User: The target is a DUF2141 domain-containing protein from Roseobacteraceae, and the binder is a nanobody.

Target sequence: MNKLFALTLFGAVLPLGALAEGVTLTVEGLRNDRGEVLVAVFDQAEAFDRLDFDKVVDFAEIPAHMGQVVHQFRALTSGPYAIFLFHDENSDQDLNFEGTTLLEGLGASGAANSGDDPDFSAASFPSGPVRIKVHYEE

Starting nanobody: EVQLVESGGGLVQPGGSLRLSCAASDYISGREALGWYRQAPGKGREFVAAIFNPDSTNYADSVKGRFTISRDNSKNTVYLQMNSLRAEDTAVYYCAAIHILNPGAAYWGQGTQVTVSS

Structure prediction before any mutation:
């Protein structure tokens, strides 16, 4: 895959556009190494705004590691995209609640703080790098 | 702003069944955990059941195996099928929509009375 930015700026043979291939997702704020991060990628506003998981354009299960993980979606070159993800700590591929208290962490593109709920317009980004923080209920 | 209206409560004998409905004034999205709470006289509000997405359900221990929560997104409605009702199920039942990213922004219905009398 493409290497460090410093290589591309000083006579590296890589064309400038090579850094725009696909989406590079960095997931931050993971609280442990358990399970996976389940990532849903949307390219349709209505699907994202409704969290219609039958309408994702791409999906990933990324092994969780405390702090952060990185994943690349090489095929996602057109954009705009929006992302919803959660930390599936028990690997049951489902969000877990006790009552209505979420037991697992969530994240979305365009959501800087716990409680942010961007619609597709606010969450969308072109292809390229995106960073998403995971937020857990306190 | 979502408004929730419960219906389907009533008086029923022990062992009977009721189906509660909760109609939302706006679409019910995958961004909200939808649930039922209940409150008996002189007691705090207690959790009954919740659904997030069509397949992710969660129940209080006291109702497992007897109650089933479901949703119909095309009708913006959540249901609670209550079977094998007991006197201790007597309460006002409240529908709630609790945003998974901002739980402090919950919406509550006005409640529907369920009475199970011998």
């Amino acid at each position: 895959m493409n290497k460090l930015f410093a290589l591309t700026l000083f006579g590296a043979v890589l064309p400038l556009g090579a850094l725009a291939e696909g989406v590079t997702l960095t997931v931050e704020g993971l609280r442990n190494d358990r399970g996976e991060v389940l990532v849903a990628v949307f390219d349709q506003a209505e699907a994202f705004d409704r969290l219609d998981f039958d309408k994702v354009v791409d999906f990933a299960e990324i092994p969780a590691h405390m702090g952060q993980v990185v994943h690349q979606f090489r095929a996602l070159t057109s954009g705009p995209y929006a992302i919803f993800l959660f930390h599936d700590e028990n690997s049951d591929q489902d969000l877990n609640f006790e009552g209505t208290t979420l037991l697992e962490g969530l994240g979305a593109s365009g959501a800087a703080n716990s409680g942010d709920d961007p619609d597709f317009s606010a969450a969308s980004f072109p292809s390229g790098p995106v960073r998403i923080k995971v937020h857990y209920e306190e | 702003e979502v408004q929730l209206v419960e219906s389907g409560g009533g008086l029923v004998q022990p062992g009977g069944s009721l189906r509660l409905s909760c109609a939302a004034s706006d679409y019910i999205s995958g961004r909200e955990a939808l649930g039922w709470y209940r409150q008996a006289p002189g007691k705090g509000r207690e959790f009954v059941a919740a659904i997030f997405n069509p397949d992710s359900t969660n129940y209080a221990d006291s109702v497992k195996g007897r109650f089933t929560i479901s949703r119909d997104n095309s009708k913006n409605t959540v249901y609670l099928q209550m079977n094998s009702l007991r006197a201790e199920d007597t309460a006002v039942y409240y529908c709630a929509a609790i945003h998974i990213l901002n739980p402090g922004a919950a919406y509550w219905g006005q409640g529907t009375q369920v009475t199970v009398s011998s």

How does this design sit on the target?

Model: It has no reliably predicted position. All structures and binding effects here are computed, not measured. Residues are numbered sequentially along each chain, without an antibody scheme. Each mutant is built on and compared with the template, meaning the best design so far.

User: What does Asn53→Asp in CDR2 do?

Model: Computed binding stays about level, so the template is unchanged. The edit adds a negative charge at similar size, and neither version settles into a clear pose.

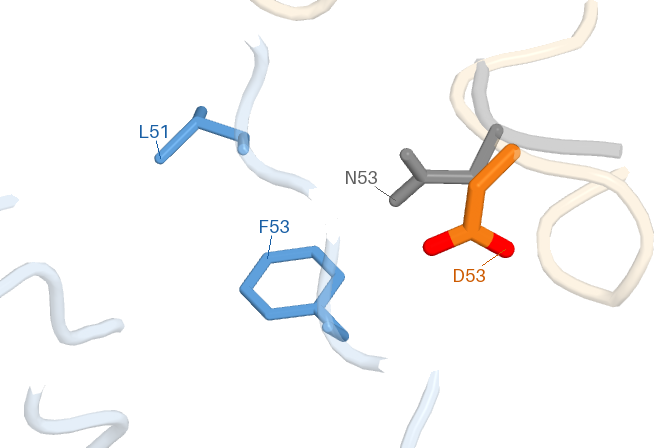
Asn53→Asp is shown with target Leu51 and Phe53, the old side chain gray, the new one orange and target residues blue. In every panel, a dashed line is a polar contact in that particular model; only those that persist from model to model count as bonds in the text.

User: And Phe52→Asp, next door?

Model: It is predicted to impair binding and is dropped. A small carboxylate replaces an aromatic ring, perhaps removing useful hydrophobic surface, but there are no dependable contacts to check.

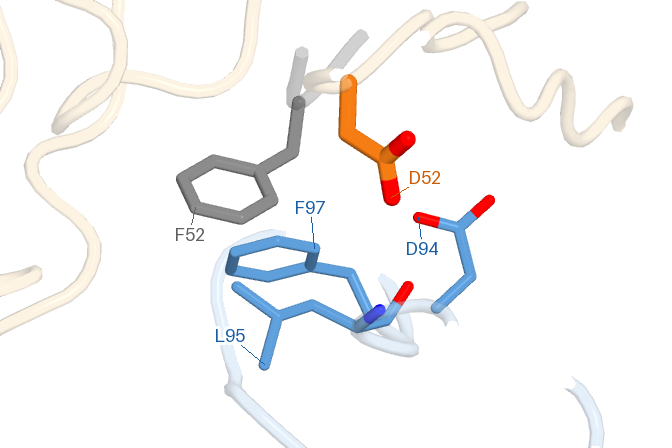
Phe52→Asp is shown with target Asp94, Leu95 and Phe97.

User: What about Asp55→Tyr, also in CDR2?

Model: The prediction hardly moves, and Asp55 stays. Trading its charge for a ring leaves the nanobody's placement unresolved.

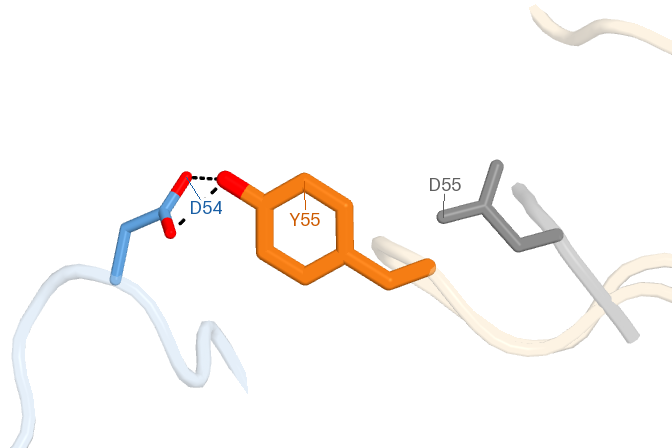
Asp55→Tyr is shown with target Asp54.

User: How about Arg31→Lys + Pro103→Arg, in CDR1 and CDR3?

Model: There is no clear predicted gain or loss, so neither is kept. One edit preserves a positive charge and the other adds one in place of a rigid proline, with the pose still uncertain.

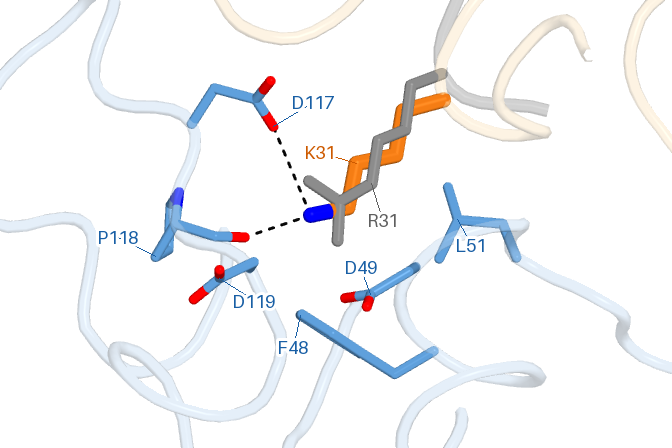
Arg31→Lys is shown with target Phe48, Asp49 and Asp117.

User: What happens with Leu101→Phe in CDR3?

Model: Computed binding goes up, and this mutant becomes the template. A well-defined pose now appears, with the new ring against target Phe84, Leu106 and Ala108 in the strands and Asp116 and Asp117 in a loop. A broad, flat side chain probably covers the hydrophobic strand patch better than leucine does.

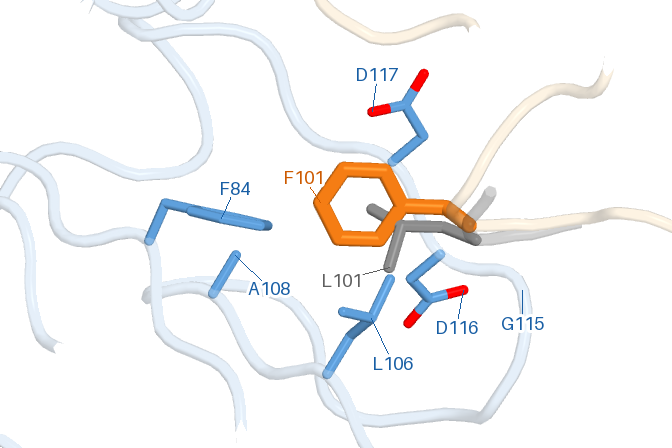
Leu101→Phe is shown with target Phe84, Leu106 and Ala108.

User: And Ala33→Val in CDR1?

Model: Predicted binding is much the same, so Ala33 remains. Alanine touches target Phe97, and valine also reaches Thr100. Nearby contacts shuffle, with the nanobody's framework Tyr37 moving its hydrogen bond from the target's Gly99 backbone to Thr100, so gains and losses may cancel.

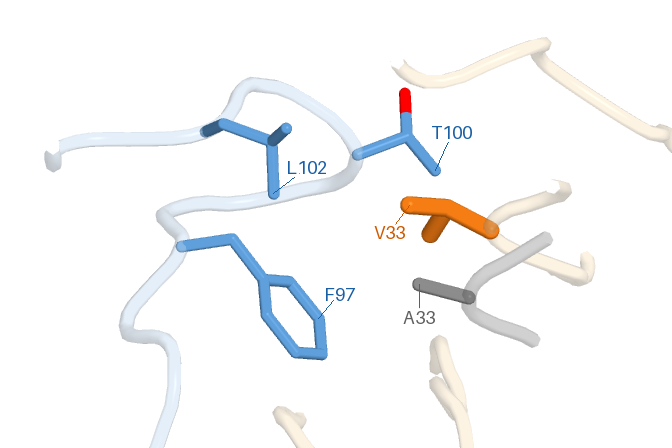
Ala33→Val is shown with target Phe97, Thr100 and Leu102.

User: What does Phe52→Tyr + Ser56→Lys do in CDR2?

Model: The pair is predicted to destabilize the complex and is set aside. In the template, Phe52 rests on target Phe53 and Leu95, while Ser56 hydrogen-bonds to target Asp94 and the Leu95 backbone. The mutant has no trustworthy pose. The added hydroxyl may suit that greasy site poorly, or lysine may be too long to replace serine's bonds.

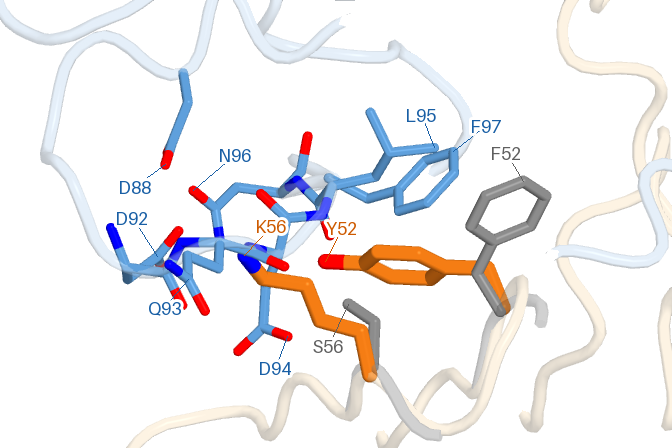
Phe52→Tyr + Ser56→Lys is laid onto the template's pose, with target Asp94, Leu95 and Phe97.

User: How does Phe101→Asp fare?

Model: Computed binding goes down, and Phe101 stays. The defined pose disappears along with the ring. Aspartate likely offers little to target Phe84, Leu106 and Ala108, and it could be repelled by target Asp116 and Asp117.

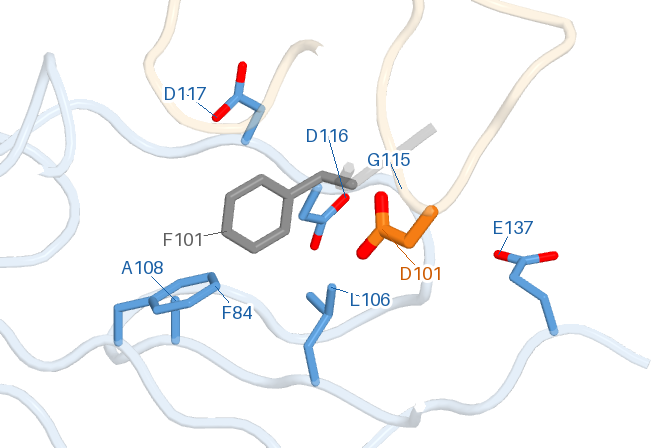
Phe101→Asp is shown with target Phe84, Leu106, Asp116 and Asp117.

User: What about Arg31→Val + Pro54→Ile, in CDR1 and CDR2?

Model: That brings a large predicted loss, so the template holds. Its Arg31 forms a salt bridge with target Asp117 and hydrogen-bonds to the target backbone at Phe48, Asp49 and Pro118, while its Pro54 leans on target Phe53. The mutant cannot be placed reliably. Valine's side chain can make none of those polar bonds, though losing proline's rigidity may also matter.

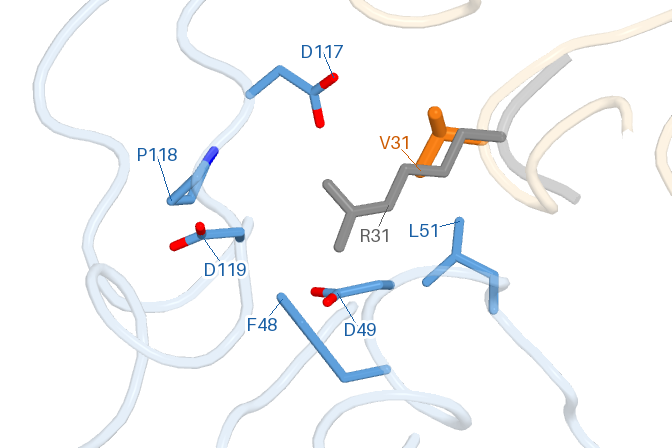
Arg31→Val is shown with target Phe48, Asp49, Asp117 and Pro118.

User: And Arg31→Asp + Pro54→Ser?

Model: Computed binding goes down sharply, the pose again becomes uncertain, and neither edit is kept. Aspartate would put a negative charge beside target Asp49 and Asp117. Both this mutant and the previous one also replace the nanobody's Pro54, so neither isolates the arginine's contribution.

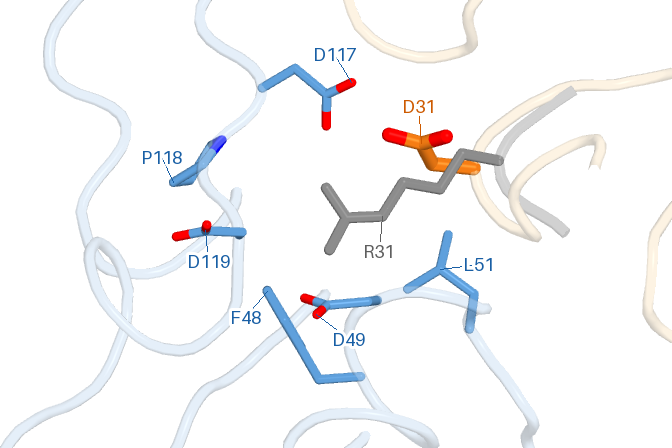
Arg31→Asp is shown with target Asp49, Asp117 and Asp119.

User: What comes of Ser56→Asn + Ile98→Val, in CDR2 and CDR3?

Model: Together they are predicted to improve binding, and both enter the template. Asn56 keeps serine's hydrogen bonds to target Asp94 and the Leu95 backbone, and it also reaches target Phe97. The smaller Val98 touches target Thr100, as isoleucine does. The nanobody's Tyr37 switches its hydrogen bond from target Gly99 to Thr100. The fit along this target loop may be closer, but neither edit can be credited alone.

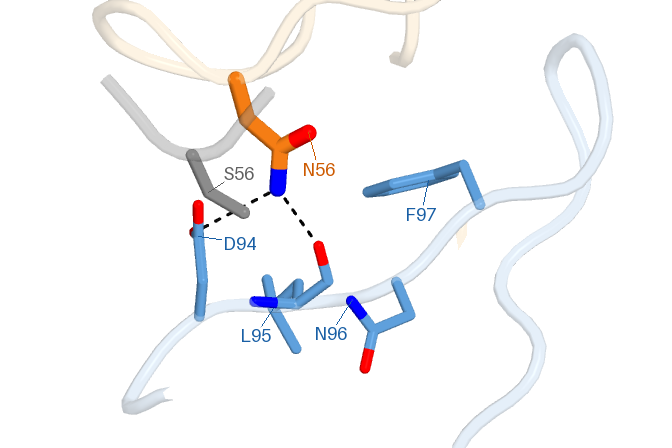
Ser56→Asn is shown with target Asp94, Leu95 and Phe97.

User: How about His99→Asn in CDR3?

Model: This is a predicted gain, and it is carried forward. Histidine only grazes target Asp117, whereas asparagine hydrogen-bonds to it. The compact amide seems to position a donor better for that carboxylate.

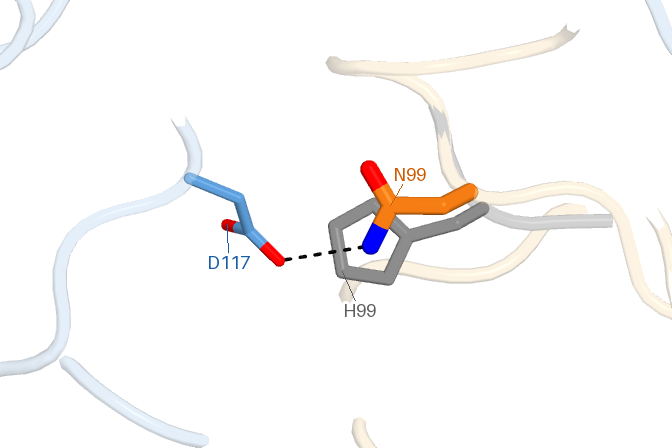
His99→Asn is shown with target Asp117.

User: What does Asn56→Ser + Phe101→Leu do?

Model: Restoring these starting residues is predicted to impair binding, so the template stands. Ser56 now just brushes target Asp94 and Leu95, without asparagine's hydrogen bonds. Leu101 still meets target Leu106 and Asp117 but misses Phe84, Ala108 and Asp116. Either reduction in contact could contribute.

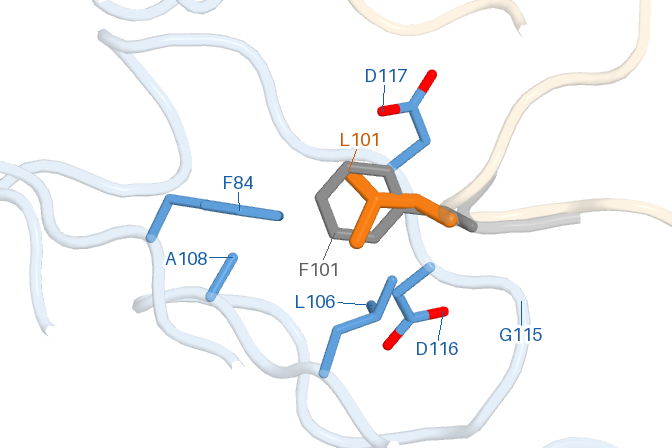
Phe101→Leu is shown with target Phe84, Leu106 and Ala108.

User: And Asn99→Tyr?

Model: Computed binding goes down, and Asn99 is retained. The hydrogen bond to target Asp117 gives way to a glancing contact. Like histidine, tyrosine can donate a hydrogen bond, but its bulky ring apparently cannot place the donor well here.

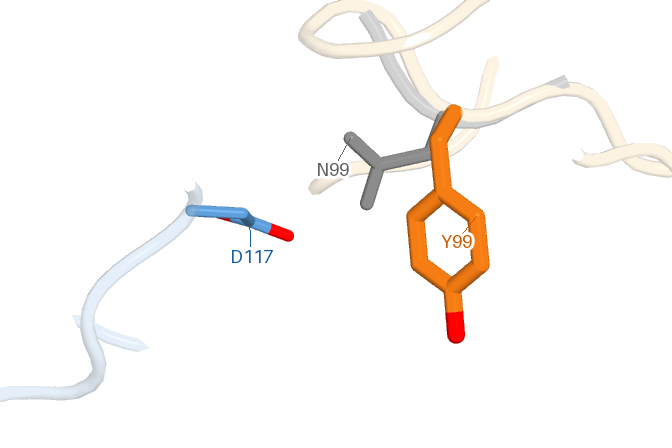
Asn99→Tyr is shown with target Asp117.

User: What happens with Gly30→Gln + Ala33→Val in CDR1?

Model: The pair is predicted to stabilize the complex and joins the template. Glycine scarcely reaches target Arg50 and Leu51, whereas Gln30 lies against Leu51 and makes a backbone-to-backbone hydrogen bond with Arg50. Val33 keeps alanine's contacts with target Phe97 and Thr100. The nanobody's Ser29 and Phe101 also pick up target Arg50 and Leu51, respectively. Valine alone is neutral on an earlier template, which points toward glutamine, though the two may cooperate.

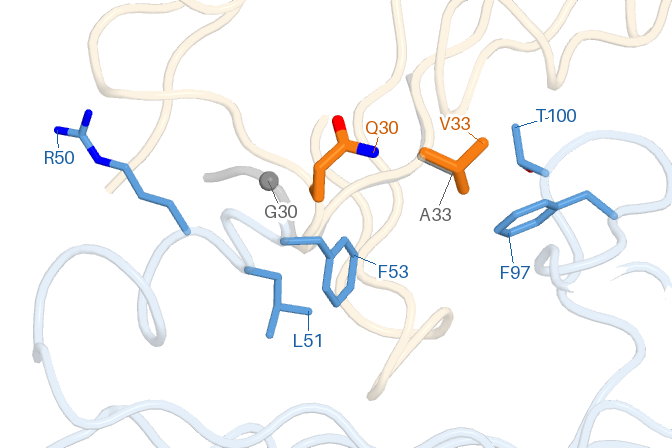
Gly30→Gln + Ala33→Val is shown with target Arg50, Leu51, Phe97 and Thr100.

User: How does Val33→Ile + Phe52→Asp fare?

Model: The predicted loss is large, and the mutant is discarded. Ile33 touches the same target residues as valine. Asp52 still meets target Phe97, but loses Leu95 and sits near the negative charge of target Asp94. The nanobody's Asn56 also loses its bond to the target's Leu95 backbone. Repulsion and lost packing are plausible causes, consistent with Phe52→Asp alone, although isoleucine may add to the cost.

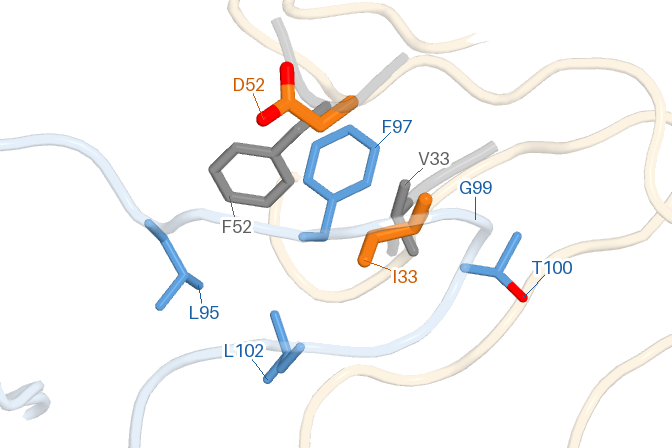
Val33→Ile + Phe52→Asp is shown with target Leu95, Phe97 and Thr100.

User: And Val33→Leu + Phe52→Leu?

Model: These edits are predicted to destabilize the complex and are not adopted. Leu33 keeps valine's partners, while Leu52 holds target Leu95 but loses Phe97. Hydrogen bonds from nanobody Asn56 to target Asp94 and from nanobody Asn58 to the target's Gly99 backbone vanish, although both asparagines gain contact with target Phe97. Hydrophobicity alone seems insufficient, so shape probably matters at one or both positions.

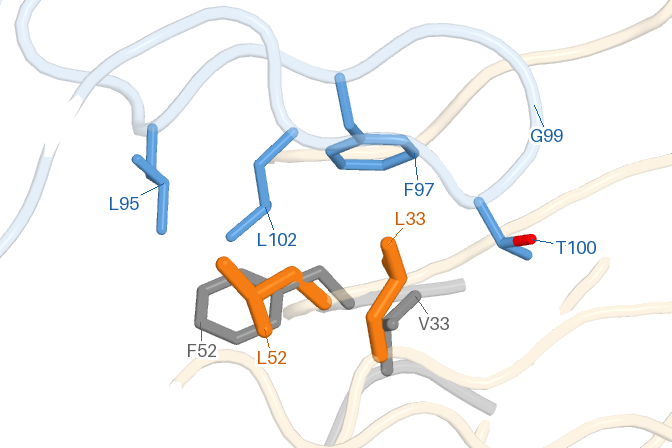
Val33→Leu + Phe52→Leu is shown with target Leu95, Phe97 and Gly99.

User: Which design is best overall?

Model: It is the template carrying Gly30→Gln + Ala33→Val + Ser56→Asn + Ile98→Val + His99→Asn + Leu101→Phe. It shows a large predicted gain over the start, and its interface is modelled with confidence.

Final nanobody: EVQLVESGGGLVQPGGSLRLSCAASDYISQREVLGWYRQAPGKGREFVAAIFNPDNTNYADSVKGRFTISRDNSKNTVYLQMNSLRAEDTAVYYCAAVNIFNPGAAYWGQGTQVTVSS

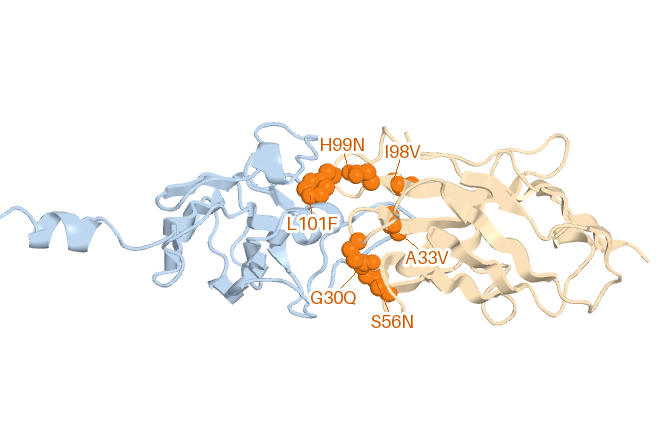
The whole final complex is shown with the target pale blue, the nanobody pale orange and side chains that differ from the start as orange spheres.

User: What does this target want from a binder?

Model: The predictions favor hydrophobic packing bordered by well-placed hydrogen bonds. In CDR3, that means an aromatic Phe101 over target Phe84, Leu106 and Ala108, with nanobody Ile100 alongside, and a compact amide at 99 for target Asp117. In CDR1, a positive Arg31 pairs with that same aspartate and bonds to the target backbone, while Gln30 meets target Arg50 and Leu51.

Along the target loop from Asp94 to Thr100, they favor the nanobody's Phe52 against target Leu95 and Phe97, and a short hydrogen-bonding side chain such as Asn56. Modest hydrophobic residues at nanobody positions 33 and 98, with framework Tyr37, surround target Thr100.

They argue against aspartate at nanobody positions 52 and 101, where acidic target residues lie close, against leucine at 101 and against rings at 99. Replacing the nanobody's Arg31 and Pro54 together is strongly disfavored.